The target is a transcriptional regulatory protein from Alphaproteobacteria, or possibly one domain of it. Its binding site runs along a helix, across a short strand and into a loop, mixing positively charged side chains with polar, acidic and nonpolar ones.

Target sequence: MMQGNEGAVDLVALETERGRNLRQLLLAAARHVGRDVVDGLHARGHDALGSTHTTLLSNMDLAGGTITETAERAGITKQAMGRLASDLHAAGYLEISVGEHDARARTLTLTAEGQRLMLDSLEVMNTLERQYTNMIGKERFAALVEALQALVSDLQER

Starting minibinder, 87 residues: NEELIHEYFNAFDELDDILDEKIAAAESGEGGNEELIEKLEELAEERDAAYKELIKALKEGGEDEGEKIEELIEKLERLVKKAKEAS

Here is the predicted structure of the unmutated complex.
């Protein structure tokens, strides 16, 4: 019940409830974890990366996939993914092949530096998971991950 | 000409995104959408032709490659405008 003071909206109560709903919690967690990942990558010498570039890296097919497929998995436009790919190419992490017959067949391949970046990203995530485990406890963190995996799996199947 | 090729694909991808979205919306709509779908598909054919022109320009190369790519970018930008205005 978000009404108070004789029918006026209680803005304090509304703001509190907005901050506790599932969607807002997920978005807040993603923002903080994303900043921690970027900070960890910068500490390892990958200074050209911003949080949006990790969107490409999280969704690319390591065996070689297209910009179109990567954009679809990431839930962003092909134009946006194309810009991210161009940034990573300019920074030396990716090669982008140009298909002779179809622009949608442009494919992304990691360079040697891109492969190093992916290994560093794994190490950063492992470090962060240990830190988060220490913050909220091993049992709580494990339960959080398991619950999120189950939720995402069920949502993707429907 | 790497920067120009990047600009080309930025415009190409914008056009492709707009056409995909509008064709999907028109196909799910009711009545009268067939004329809009045909118009959008004509724009998609022009987009595809512009890609063939890019590939041809890249294979030929030469001192005027940059000018050819700039003309293709302008063509794509006009197609983007037409796609946005289609209804």
């Amino acid at each position: 019940m978000m009404q108070g003071n004789e029918g006026a909206v209680d803005l304090v109560a509304l703001e509190t409830e907005r901050g506790r709903n599932l969607r807002q919690l997920l978005l807040a967690a993603a923002r903080h974890v994303g900043r921690d990942v970027v900070d960890g990558l910068h500490a390892r010498g990958h200074d050209a990366l911003g949080s949006t570039h990790t969107t490409l890296l999280s969704n690319m097919d390591l065996a070689g996939g297209t910009i179109t497929e990567t954009a679809e998995r990431a839930g962003i436009t092909k134009q946006a993914m194309g810009r991210l790919a161009s940034d990573l190419h300019a920074a030396g992490y990716l090669e982008i092949s140009v298909g002779e017959h179809d622009a949608r067949a442009r494919t992304l391949t990691l360079t040697a530096e891109g492969q190093r970046l992916m290994l560093d990203s794994l190490e950063v995530m492992n470090t962060l998971e240990r830190q988060y485990t220490n913050m909220i406890g091993k049992e709580r963190f494990a339960a959080l991950v398991e619950a999120l995996q189950a939720l995402v799996s069920d949502l993707q199947e429907r | 000409n790497e920067e120009l090729i990047h600009e080309y694909f930025n415009a190409f991808d914008e056009l492709d995104d707009i056409l995909d979205e509008k064709i999907a919306a028109a196909e799910s709509g009711e009545g009268g959408n067939e004329e809009l779908i045909e118009k959008l598909e004509e724009l998609a054919e022009e987009r595809d032709a512009a890609y063939k022109e890019l590939i041809k320009a890249l294979k030929e190369g030469g001192e005027d490659e940059g000018e050819k790519i700039e003309e293709l970018i302008e063509k794509l930008e006009r197609l983007v405008k037409k796609a946005k205005e289609a209804s």

However plausible they look, all structures and binding effects here are computed, not measured. Each round makes swaps in the baseline, the best binder so far.

Round 1 swaps glutamate 2 to aspartate and aspartate 20 to tyrosine, and as a result much predicted affinity is lost. In the baseline, Glu2 hydrogen-bonds to the target's His89, and Asp20 forms salt bridges with its Lys78 and Arg104. Removing that charge pairing may hurt, but the variant cannot be placed reliably.

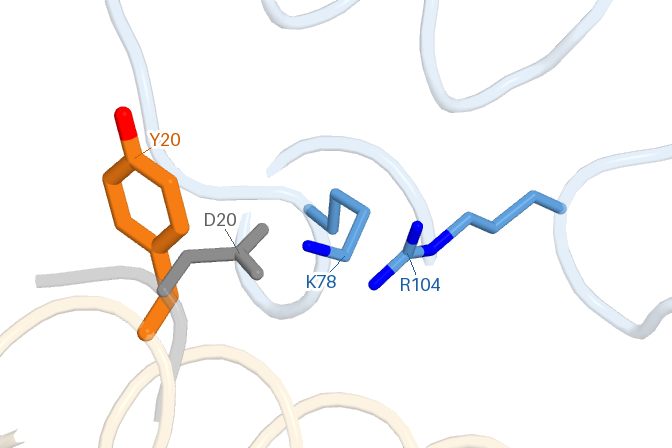
Aspartate 20 to tyrosine, with the old side chain gray, the new one orange, and target Lys78 and Arg104 blue. The close-ups each come from a single predicted structure, whose polar contacts are dashed; only those that persist from model to model count as bonds in the text.

Round 2, histidine 6 to phenylalanine with arginine 47 to methionine, improves predicted affinity. His6 hydrogen-bonds to target Ser86, whereas Phe6 lies against target Ser86, His89 and Ile96. Met47 removes a positive charge beside target Arg104. Broader packing and less repulsion could each help, and both swaps enter the baseline.

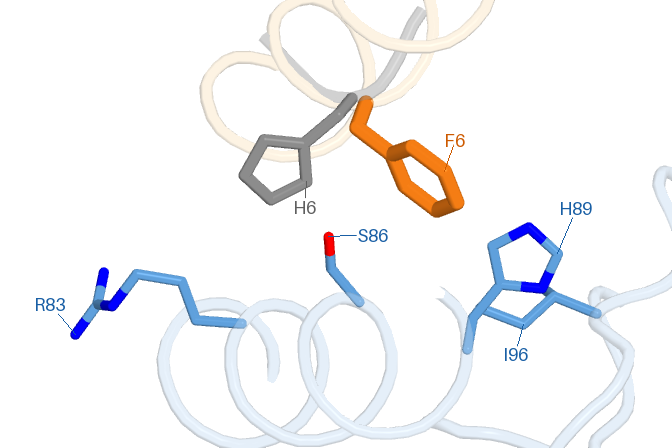
Histidine 6 to phenylalanine, near target Arg83, Ser86, His89 and Ile96.

In round 3, the variant with asparagine 10 to aspartate, leucine 19 to isoleucine and glutamate 35 to alanine is a better predicted binder than the baseline. Asp10 keeps the hydrogen bonds to target Gln79 and adds a salt bridge to target Arg83. That is the likeliest cause, since the other positions make no lasting target contact. All three carry forward.

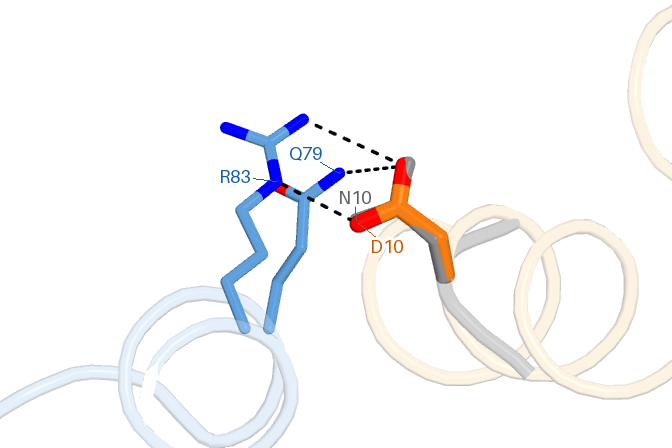
Asparagine 10 to aspartate, beside target Gln79 and Arg83.

Round 4 swaps aspartate 10 to phenylalanine, glutamate 45 to aspartate and methionine 47 to arginine, and computed affinity falls sharply. Phe10 rests against target Gln79 and Arg83 but cannot form the salt bridge, while Arg47 again puts like charge near target Arg104. Both plausibly spoil the charge match. Binder position 45 stays off the interface.

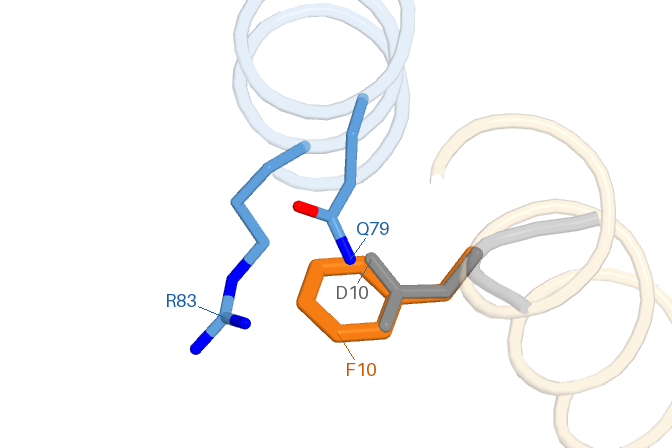
Aspartate 10 to phenylalanine, beside target Gln79 and Arg83.

Round 5, combining glutamate 2 to histidine, aspartate 13 to lysine and tyrosine 51 to phenylalanine, greatly weakens predicted affinity. No dependable complex emerges, but chemistry suggests reasons. Lys13 reverses a charge that pairs with target Arg106, and Phe51 lacks the hydroxyl that hydrogen-bonds to the backbone of target Gly99.

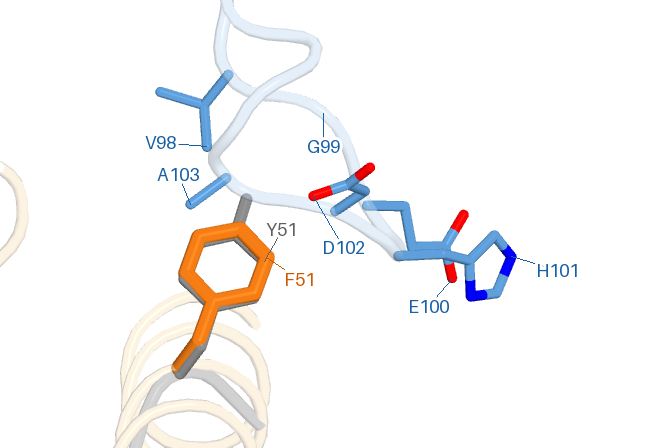
Tyrosine 51 to phenylalanine, overlaid on the baseline pose beside target Val98 through Ala103.

Round 6's variant, glutamate 30 to leucine with serine 87 to glutamine, is predicted to bind about as well as the baseline. Both positions sit in binder loops, without steady target contact before or after. Neither swap is kept.

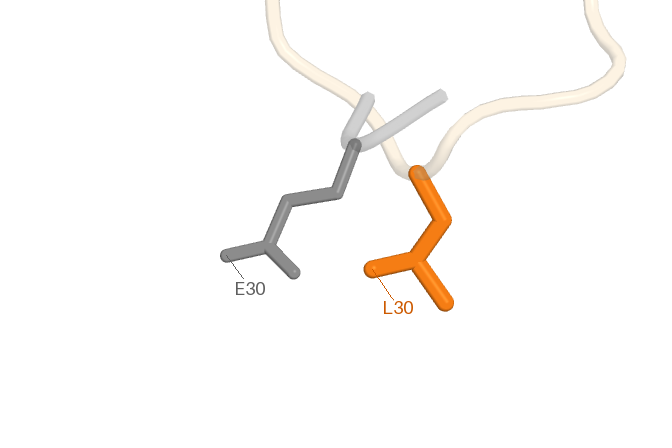
Glutamate 30 to leucine, with no target residue close enough to draw.

Round 7 swaps tyrosine 51 to isoleucine and isoleucine 55 to valine, at a large cost in predicted affinity. From the binder's second helix, Tyr51 bonds to target Gly99 and nestles against target His101, Asp102 and Ala103, while Ile55 touches target Glu100. Smaller side chains probably cover this loop poorly, though the variant's placement is uncertain.

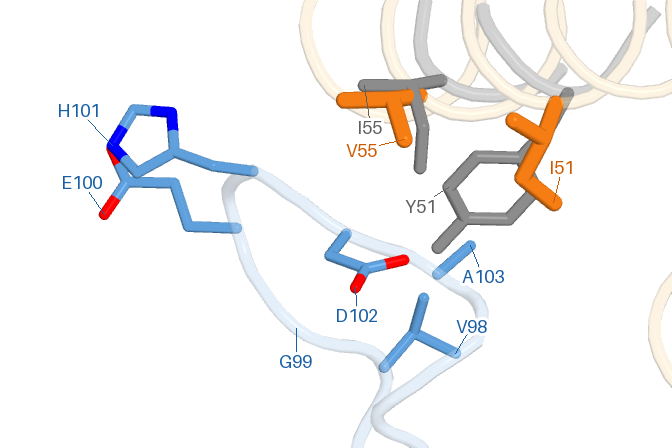
Tyrosine 51 to isoleucine and isoleucine 55 to valine, along target Val98 through Ala103.

Round 8, with glutamate 2 to asparagine, aspartate 20 to tryptophan and tyrosine 51 to threonine, severely weakens modelled affinity. Tryptophan cannot replace Asp20's salt bridges, and threonine is probably too short to reach target Gly99. Without a trustworthy pose, the blame cannot be divided.

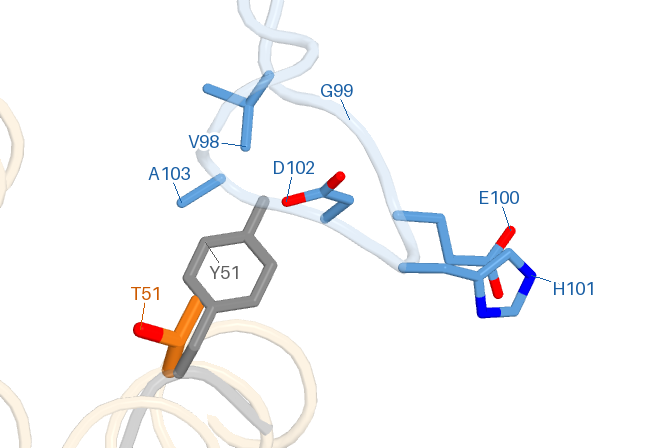
Tyrosine 51 to threonine, overlaid on the baseline pose beside target Val98 through Ala103.

In round 9, the variant with glutamate 2 to leucine and phenylalanine 6 to tryptophan is a worse predicted binder than the baseline. Leu2 only grazes target His89, losing the hydrogen bond. Trp6 keeps phenylalanine's partners and adds target Ala85. Either that extra packing fails to repay the lost bond, or perhaps the larger ring fits less well.

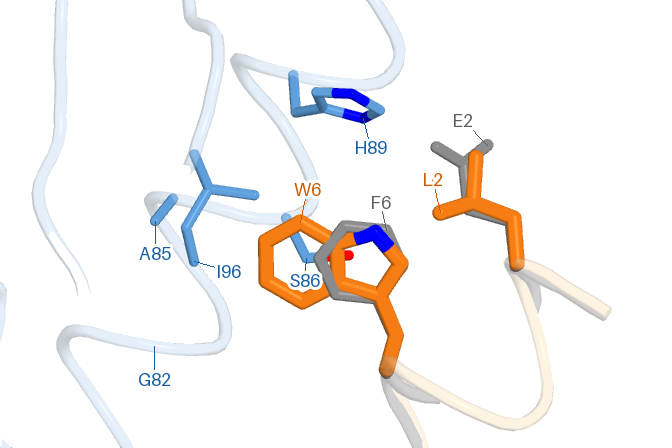
Phenylalanine 6 to tryptophan and glutamate 2 to leucine, near target Ala85, Ser86, His89 and Ile96.

Round 10 swaps glutamate 14 to aspartate, aspartate 20 to serine and tyrosine 51 to arginine, and much computed affinity is lost. The swaps shorten a side chain touching target Gln79, remove an acid near target Lys78 and Arg104, and replace the loop-facing ring with a positive charge. Any could matter, as the new contacts are unresolved.

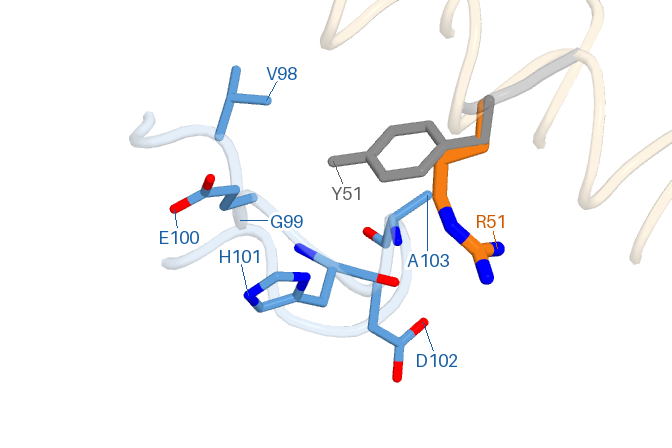
Tyrosine 51 to arginine, overlaid on the baseline pose beside target Val98 through Ala103.

Round 11, combining alanine 44 to aspartate, alanine 50 to threonine and serine 87 to glutamine, improves predicted affinity. Where alanine makes no lasting contact, Asp44 forms a salt bridge with target Arg104, and the binder's Phe12 and Asp16 now pack against that arginine too. Thr50 and Gln87 stay off the interface, so Asp44 is the probable contributor. All three join the baseline.

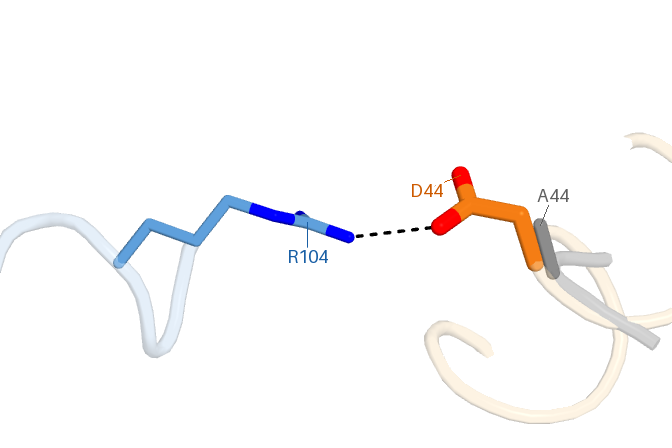
Alanine 44 to aspartate, beside target Arg104.

Round 12's variant, with phenylalanine 6 to aspartate, aspartate 10 to tyrosine and aspartate 44 to serine, is expected to bind worse than the baseline. Asp6 hydrogen-bonds to target Ser86 but gives up the ring's packing. Tyr10 and Ser44 lose the salt bridges to target Arg83 and Arg104, respectively. Each loss may contribute.

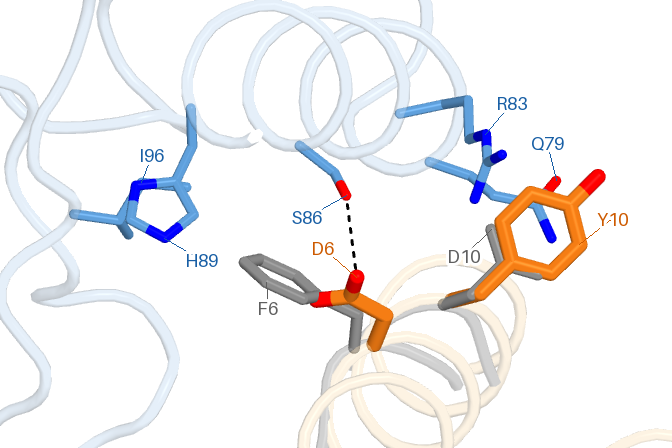
Aspartate 10 to tyrosine and phenylalanine 6 to aspartate, near target Gln79, Arg83, Ser86, His89 and Ile96.

Round 13 swaps phenylalanine 9 to aspartate, phenylalanine 12 to isoleucine and lysine 59 to histidine, and predicted affinity drops steeply. Between them, the baseline's two rings cover target Val98, Ala103, Arg104 and Arg106, while Lys59 pairs with target Glu100. The swaps likely loosen this hold on the loop, though no reliable structure shows how.

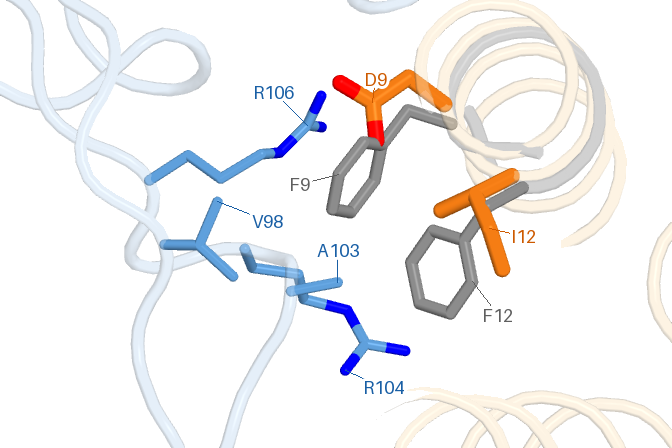
Phenylalanine 9 to aspartate and phenylalanine 12 to isoleucine, overlaid on the baseline pose near target Val98, Ala103, Arg104 and Arg106.

Round 14, phenylalanine 9 to tyrosine with aspartate 17 to serine, greatly weakens computed affinity. Asp17 hydrogen-bonds to the backbone of target Lys78 and Gln79 at the start of a helix, a natural home for negative charge. Ser17 scarcely reaches them. Tyr9 also loses target Val98, and the binder's Ile55 slips off target Glu100, so the cause may be shared.

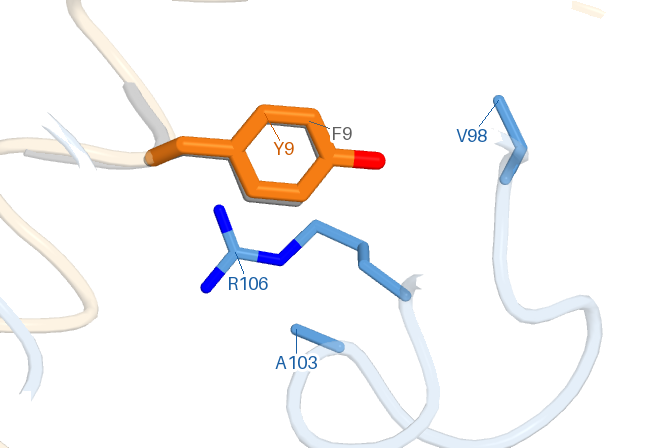
Phenylalanine 9 to tyrosine, near target Val98, Ala103 and Arg106.

In round 15, the variant with phenylalanine 9 to glutamate, aspartate 16 to glutamine and tyrosine 51 to methionine is a far worse predicted binder than the baseline. Two rings that lie against the target's loop disappear, along with Asp16's charge pairing to target Lys78 and Arg104. That may be why no convincing pose forms.

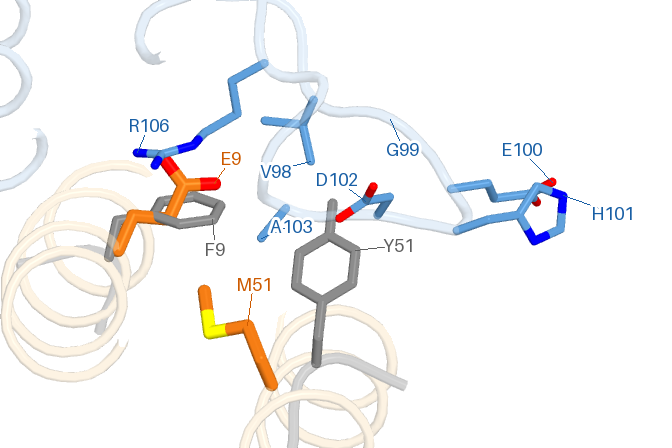
Tyrosine 51 to methionine and phenylalanine 9 to glutamate, overlaid on the baseline pose near target Val98 through Ala103 and Arg106.

Round 16 swaps aspartate 10 to asparagine, aspartate 48 to tyrosine and lysine 59 to arginine, and as a result much predicted affinity is lost. Asn10 still hydrogen-bonds to target Gln79 but loses the salt bridge to target Arg83. Tyr48 trades a salt bridge with target Arg104 for a hydrogen bond, and Arg59 lets go of target Glu100. The binder's Glu2, Phe9 and Phe12 also shed contacts, suggesting a wider loosening.

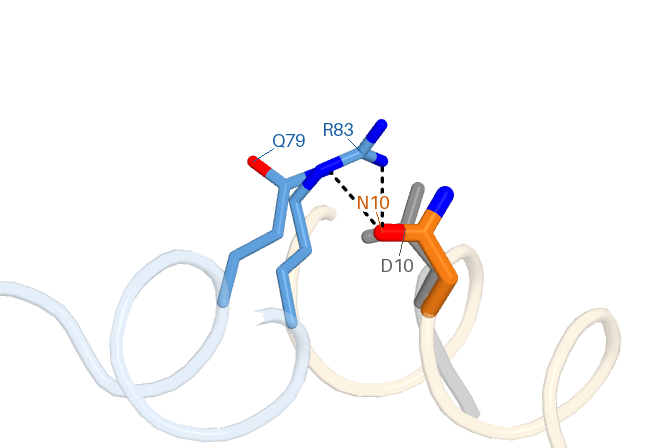
Aspartate 10 to asparagine, beside target Gln79 and Arg83.

The best design is the one from round 11, which has a confidently modelled interface and is predicted to bind far better than the start. It carries Phe6, Asp10, Ile19, Ala35, Asp44, Met47, Thr50 and Gln87.

Final sequence: NEELIFEYFDAFDELDDIIDEKIAAAESGEGGNEALIEKLEELDEEMDATYKELIKALKEGGEDEGEKIEELIEKLERLVKKAKEAQ

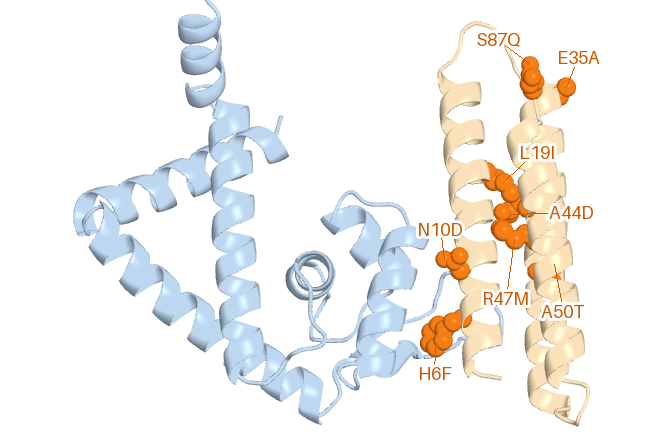
The final complex, with the target pale blue, the binder pale orange, and side chains that differ from the start as orange spheres.

For this target, the predictions favor acids facing its positive charges. On the binder's first helix, Asp10 meets target Arg83, Asp13 meets target Arg106, and Asp16 and Asp20 meet target Lys78, while Asp17 caps the target's helix. The binder's Asp16, Asp44 and Asp48 surround target Arg104. At the edges, binder Glu2 bonds to target His89, and binder Lys59 pairs with target Glu100.

They also favor aromatic rings among those charges: binder Phe6 against target Ser86, His89 and Ile96, and binder Phe9, Phe12 and Tyr51 against the target's loop, with the tyrosine hydroxyl reaching its backbone.

They disfavor positive charge at binder positions 13 and 47, neutral replacements for the interface acids, and replacing those rings, even with other aromatics. Because every round combines swaps, each single-position preference remains an inference.